Designing a nanobody against a Microvirga response regulator

The target is a response regulator from Microvirga, possibly a single domain of it: MDSTAPQGAQPTILVVETDANLRELIARTLGHAGYDAVLAPSGSGEAALDLISAADFDGLYCEVQLPGEVDGWEVGATFSFVWPDKPTVYASALAPGPPGRLRKGIFLHKPFGLDRLVTVFETSATAARARQALA

The starting nanobody, numbered sequentially along its chain, is: QVQLQESGGGLVQPGGSLRLSCAASGFTFSDYPYRWYRQAPGEEREFVAFIIVRHGIINYADSVKGRFTISRDNGKNTLYLQMNSLKPEDTAVYFCVAEDYDGNESWGQGTQVTVSS

Here is the predicted structure of the unmutated complex.
């Protein structure tokens, strides 16, 4: 793609968060930073998996503790399996868990500043752009 | 020690069919997602299909959609790739890949598929 062509639509982040107020705040914060946010209904792990199977995403934010049978570790593992080079962010008020459950993603211990979330996604985009420039 | 072994490759005429197998050992088959990749000589690896067995989530690359079908036999811990309407551009080494919960990938050694008139 030439350097004058737009990158296309804004990068899209899948957001999986059970707290409705925080989910909306994340979506607005990402929007102000130039990302589209797609919200899994009710922060459901099952809904997140349906979205992963149906659409493309450029990053994931996922709370670890989710209702139902699919937790955030499984959502993140699935996302990373489908898109190994795209960033994943896990969030929890609890410790990240035993060694070996933490994927290649970034863990944010709740509470966290939303600017840190944006920084993770922006850092990933900057690294990808730098790799393209060296080619 | 997770191990994957592909089989079922071979030489086939355009329009023909092959069924690849990926046998898994050393871990519970249904607990892991699986992927097929292919790689032609001098090319980057290309995604072909994935299955997340536990959740029944399946997807295909656009280039094979409608021609290839992924399936499984949990009793044999085996994943299949049914390839129909084969074209010369499908010629490649086909790999299956499993990913564990730690993000480690286990790759098979590959099976050659050659589509030639």
């Amino acid at each position: 793609m030439d350097s004058t062509a737009p990158q296309g639509a804004q990068p899209t982040i899948l957001v999986v968060e059970t707290d409705a107020n925080l989910r909306e705040l994340i979506a607005r914060t990402l929007g102000h930073a130039g990302y589209d946010a797609v919200l899994a209904p009710s922060g459901s792990g099952e809904a997140a998996l349906d979205l992963i199977s149906a659409a493309d995403f450029d990053g994931l934010y996922c709370e670890v503790q989710l209702p139902g049978e699919v937790d955030g570790w499984e959502v993140g593992a699935t996302f990373s399996f489908v898109w190994p080079d795209k960033p994943t962010v896990y969030a929890s008020a609890l410790a990240p868990g035993p060694p070996g459950r933490l994927r290649k993603g970034i863990f944010l211990h709740k509470p966290f500043g939303l600017d840190r979330l944006v920084t993770v996604f922006e850092t990933s985009a900057t690294a990808a752009r730098a790799r393209q420039a060296l080619a | 020690q997770v191990q994957l072994q592909e089989s079922g490759g071979g030489l086939v005429q355009p329009g023909g069919s092959l069924r690849l197998s990926c046998a898994a050992s050393g871990f519970t088959f249904s607990d892991y997602p699986y992927r097929w990749y292919r790689q032609a000589p001098g090319e980057e690896r290309e995604f072909v299909a994935f299955i997340i067995v536990r959740h029944g989530i399946i997807n295909y690359a656009d280039s094979v959609k409608g021609r290839f079908t992924i399936s499984r036999d949990n009793g044999k811990n085996t994943l299949y790739l049914q390839m129909n309407s084969l074209k010369p551009e499908d010629t490649a080494v086909y790999f299956c890949v499993a990913e564990d919960y730690d993000g480690n990938e286990s790759w098979g050694q590959g099976t050659q598929v050659t589509v030639s008139s």

All structures and binding outcomes described here come from prediction, and none has been measured.

The first mutant, Glu99Ile in the nanobody's CDR3, scores below the starting design. It trades a negative charge for a branched hydrocarbon, but neither molecule can be placed reliably on the target, so no contacts explain the difference. The starting design remains the baseline, the best design so far, on which each new mutant is built.

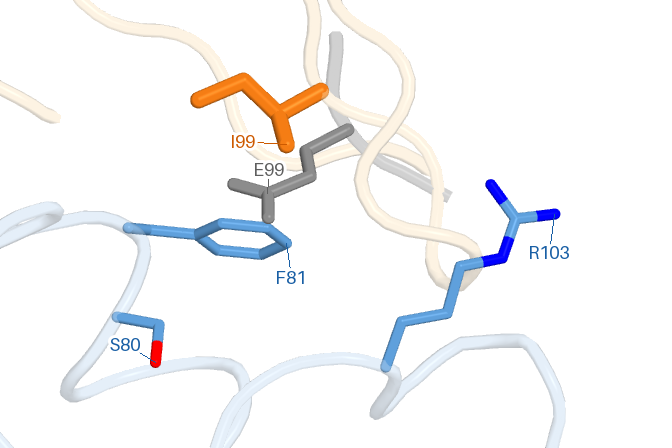
Glu99Ile near target Ser80, Phe81 and Arg103, with the old side chain in gray, the new one in orange and target residues in blue. In every panel, a dashed line is a polar contact in that particular model; the text goes by what most predictions agree on, which may be fewer bonds.

Arg35Asp/Asp100Ala is predicted to impair binding. The pair reverses a charge in CDR1 and removes one from CDR3. Again there is no dependable model of the complex before or after, and the two effects cannot be separated. Neither mutation is kept.

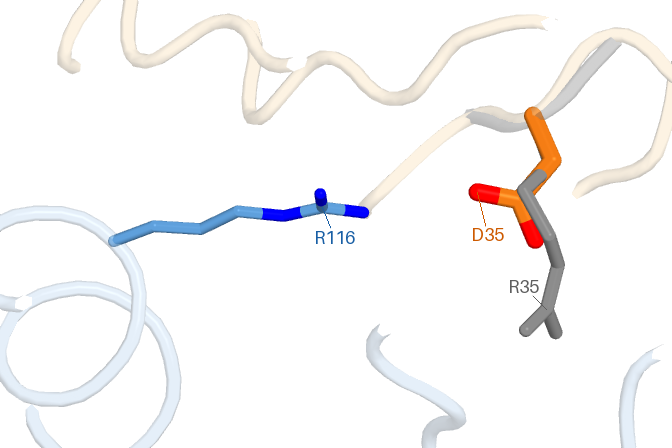
Arg35Asp, shown with target Arg116.

With Ile52Val, in CDR2, computed binding goes up, and the nanobody now adopts a well-defined position on the target. Val52 rests against Thr78 and Phe81, both in a helical part of the target. Valine keeps the branched, nonpolar character of isoleucine but is one carbon shorter, which suggests that space here is tight and the smaller side chain lets the surrounding loop settle. This mutant becomes the baseline.

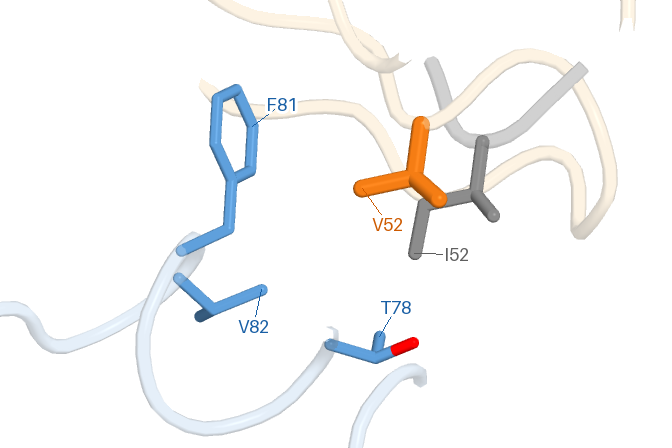
Ile52Val, shown with target Thr78, Phe81 and Val82.

Ile57His, also in CDR2, scores far below the new baseline. The nanobody's Ile57 lies against target Ser53, and with histidine in its place the model no longer settles on a binding arrangement. Although serine is polar, this spot seems to suit an aliphatic side chain better than a flat, polar ring. Ile57 stays.

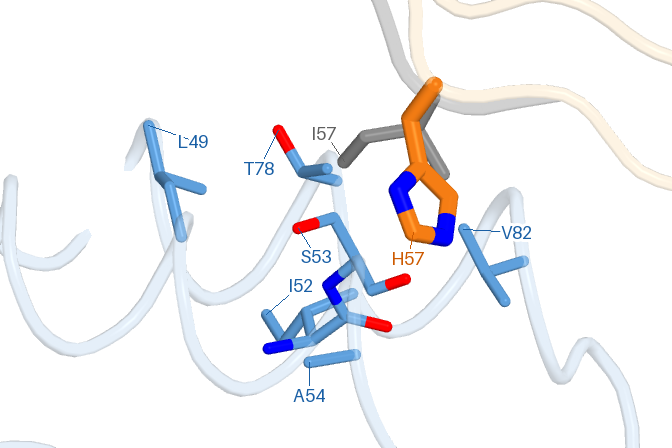
Ile57His, with target residues including Leu49, Ile52 and Ser53.

For Tyr34Ile/Tyr101Asn, the modelled interaction gets much weaker. In the baseline, Tyr34 of CDR1 only grazes target Phe81, while Tyr101 of CDR3 leans on target Ala77. The mutant gives up both aromatic rings and has no reliable placement. Asparagine would cover the alanine's methyl group less well than tyrosine does, but either mutation could be responsible, and both are dropped.

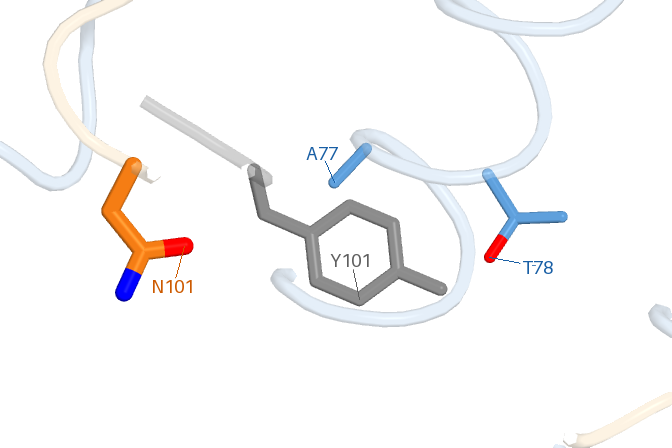
Tyr101Asn, shown with target Ala77 and Thr78.

Tyr34Gln on its own is far inferior by the score, and it too leaves the complex undefined. The slight contact between Tyr34 and target Phe81 hardly accounts for so large a loss. In nanobodies this position usually points into the domain's core, so the tyrosine may support CDR1 from behind, a job that flexible, polar glutamine would do poorly. The tyrosine is retained.

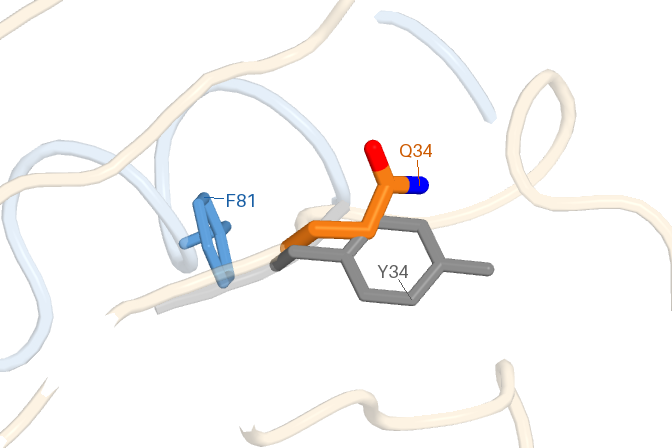
Tyr34Gln, shown with target Phe81.

Pro33Val/Ile57His is predicted to impair binding severely. The baseline sets Pro33 of CDR1 against target Phe81 and Ile57 against target Ser53, whereas the mutant cannot be positioned with any certainty. Because Ile57His alone already causes a large loss, the result says little about valine at position 33, except that it does not rescue the histidine. The baseline is unchanged.

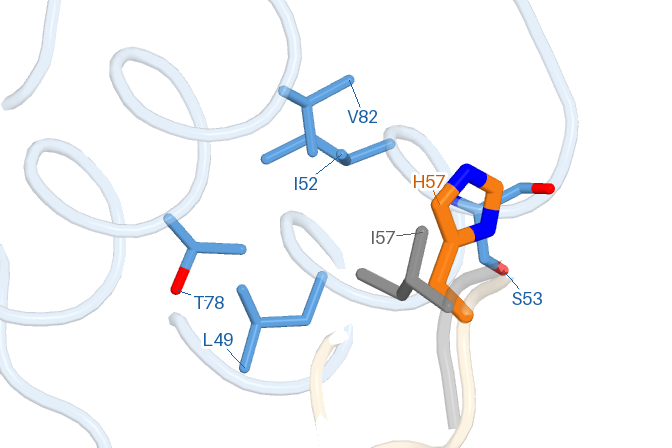
Ile57His in the double mutant, with target residues including Leu49, Ile52 and Ser53.

Computed binding falls steeply with Ile51Gln. This CDR2 isoleucine has only marginal contact with target Phe81, yet replacing it leaves no trustworthy model of the complex. As at position 34, the likely explanation is internal: a hydrophobic side chain here normally anchors the strand to the nanobody's core, where an amide would be poorly accommodated. Ile51 is kept.

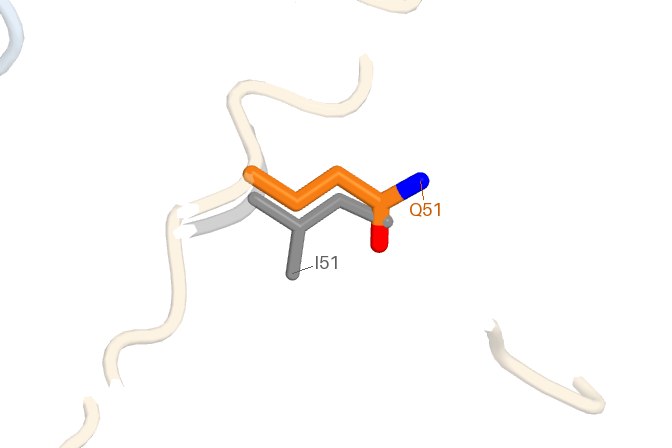
Ile51Gln, with no target residue near enough to be drawn.

Pro33Arg scores about level with the baseline. Arginine lies against target Phe81 just as proline does, plausibly using its hydrocarbon stem or flat guanidinium group to cover the ring. Position 33 therefore seems to need neither proline's rigidity nor a neutral side chain. With nothing gained, the mutation is not carried forward.

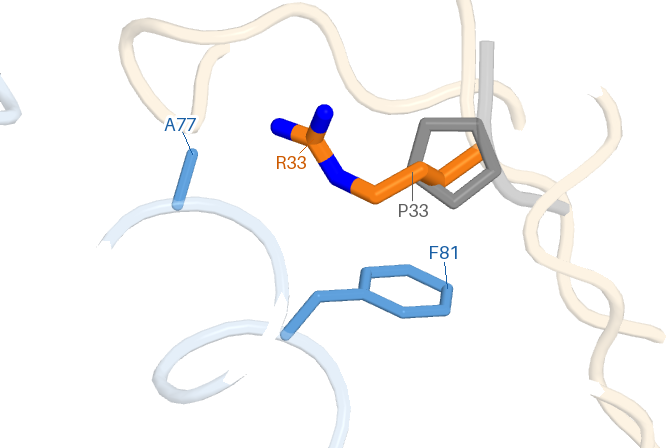
Pro33Arg, shown with target Ala77 and Phe81.

The modelled interaction gets weaker with Val53Ile. Neither valine nor isoleucine at this CDR2 position makes a consistent contact with the target, so the contacts do not explain the decline. The added carbon may disturb the shape of the loop. Valine remains in the baseline.

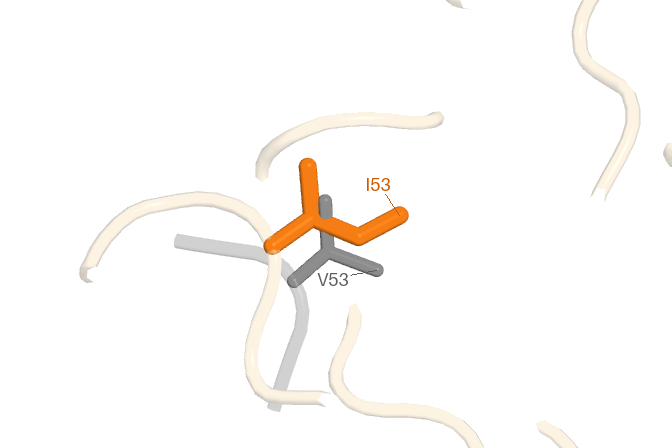
Val53Ile, with no target residue within drawing range.

Val52Ile/Val53Thr scores far below the baseline. Val52 had been nestled against target Thr78 and Phe81, while its neighbor Val53 had no lasting partner on the target. Restoring isoleucine at position 52 brings back the uncertain placement of the starting design, consistent with a tight fit there. The new hydroxyl at position 53 may also contribute, since it is not tested alone. Both valines stay.

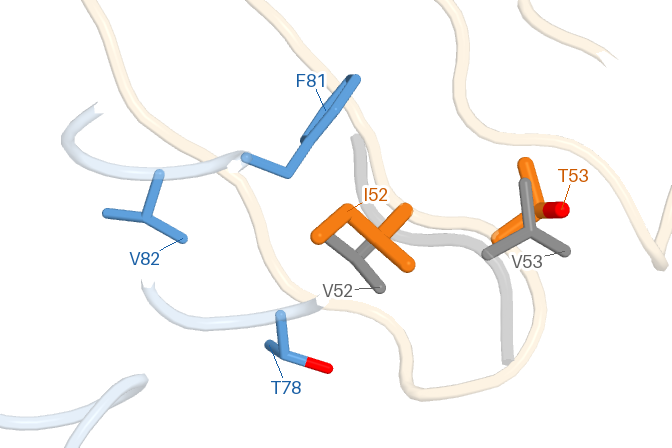
Val52Ile/Val53Thr, shown with target Thr78, Phe81 and Val82.

Phe50Leu, at the start of CDR2, is superior by the score. Leucine meets the same target residues as phenylalanine, Phe81 and Val82, and its smaller, more adaptable side chain may fit this hydrophobic patch more comfortably. Contacts also shift elsewhere. The nanobody's Ile57 now reaches target Ile52, while in CDR3 Tyr101 leaves target Ala77 and Asp102 loses a backbone hydrogen bond to target Arg103. Those CDR3 contacts are apparently dispensable in this setting. Leu50 joins Val52 in the baseline.

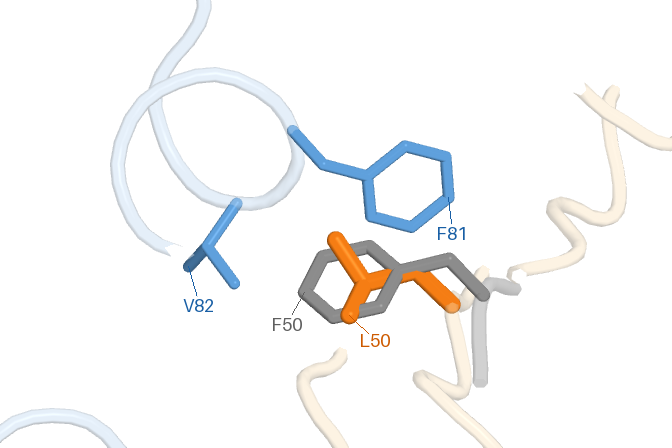
Phe50Leu, shown with target Phe81 and Val82.

Ile51Leu/His55Gly sends computed binding sharply down, and the complex loses its defined arrangement. His55 of CDR2 lies against target Leu49 and Glu74 and forms a hydrogen bond with the glutamate. Glycine has no side chain to do either job and also loosens the loop, making it a plausible cause. However, Ile51, which merely brushes target Phe81, has already proved sensitive to replacement, so leucine cannot be assumed harmless. Neither mutation is adopted.

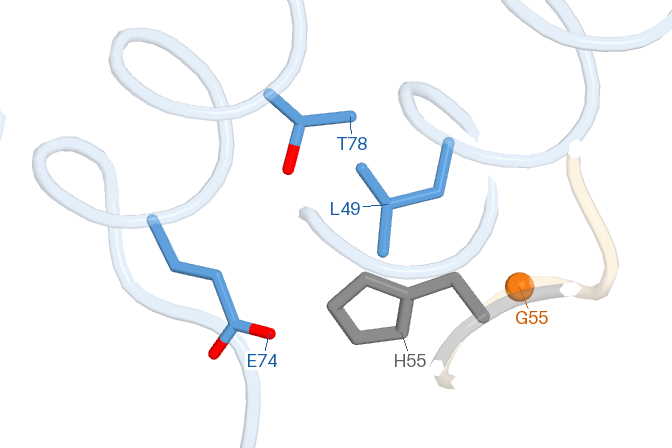
His55Gly, shown with target Leu49, Glu74 and Thr78.

Arg35Val is far inferior to the baseline by the score. Arg35 of CDR1 both lies against target Phe81 and hydrogen-bonds to that residue's backbone. Valine is much shorter and its side chain cannot donate a hydrogen bond, and the mutant has no convincing position on the target. Hydrophobicity alone thus seems insufficient at this position, which appears to need reach and a polar tip. The arginine stays.

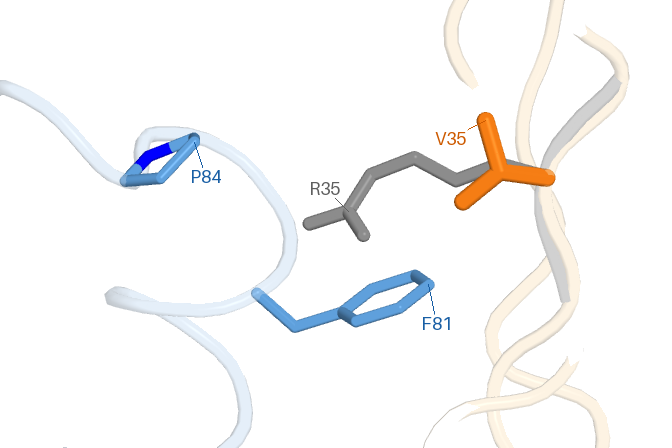
Arg35Val, shown with target Phe81 and Pro84.

Pro33Met/His55Tyr is predicted to improve binding. Met33 takes over proline's contact with target Phe81, offering a flexible, sulfur-containing chain of a kind that often pairs well with aromatic rings. Tyr55 preserves histidine's contacts with target Leu49 and Glu74, including the hydrogen bond to the glutamate, while presenting a larger ring. Tyr101 also gains a contact with target Glu74. Either mutation, or both, could account for the improvement, and they are carried forward together.

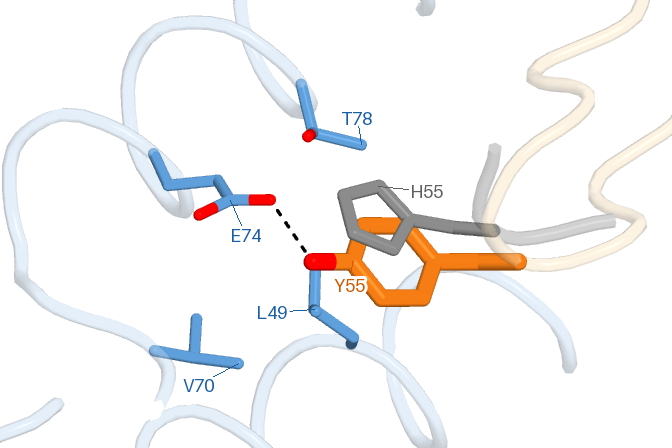
His55Tyr, shown with target Leu49, Val70, Glu74 and Thr78.

The best design overall is therefore Pro33Met/Phe50Leu/Ile52Val/His55Tyr. It scores far above the starting nanobody, and its interface is predicted with confidence. Its sequence is: QVQLQESGGGLVQPGGSLRLSCAASGFTFSDYMYRWYRQAPGEEREFVALIVVRYGIINYADSVKGRFTISRDNGKNTLYLQMNSLKPEDTAVYFCVAEDYDGNESWGQGTQVTVSS

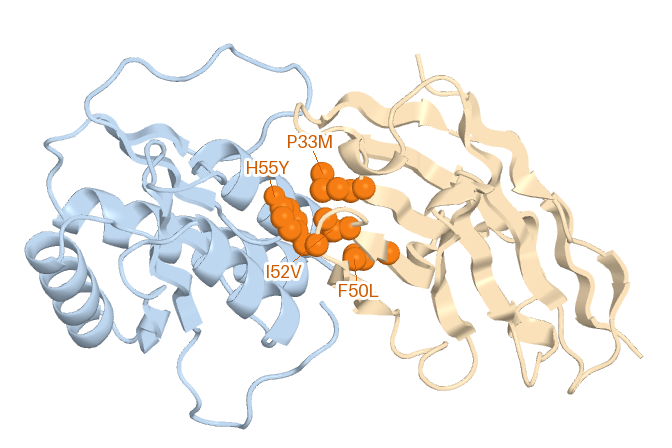
The final complex, with the target in pale blue, the nanobody in pale orange and the side chains that differ from the start as orange spheres.

The predictions favor a binder that surrounds target Phe81 and covers the neighboring Thr78 and Val82. Modestly sized aliphatic side chains suit this patch, with valine preferred to isoleucine at nanobody position 52 and leucine to phenylalanine at 50. Position 33 is more permissive, accommodating proline, arginine or methionine against the ring. Arg35 adds a hydrogen bond to the Phe81 backbone, and Glu99 also lies against Phe81, although its replacement is tested only before a defined complex emerges.

Target Glu74 provides the polar anchor in the model. It forms a salt bridge with the nanobody's Arg54, which is never varied, and a hydrogen bond with position 55, where a polar aromatic side chain such as histidine or tyrosine can also cover target Leu49. Around these, Tyr101 rests on target Glu74 and Ala77, and Ile57 on target Ser53.

The predictions disfavor a short nonpolar residue at nanobody position 35, added bulk at 52 or 53, and histidine at 57. Stripping the ring from position 55 or 101 is also suspect, though each is tried only alongside another mutation. Finally, they favor keeping Tyr34 and Ile51, where glutamine is very costly even though these residues scarcely meet the target.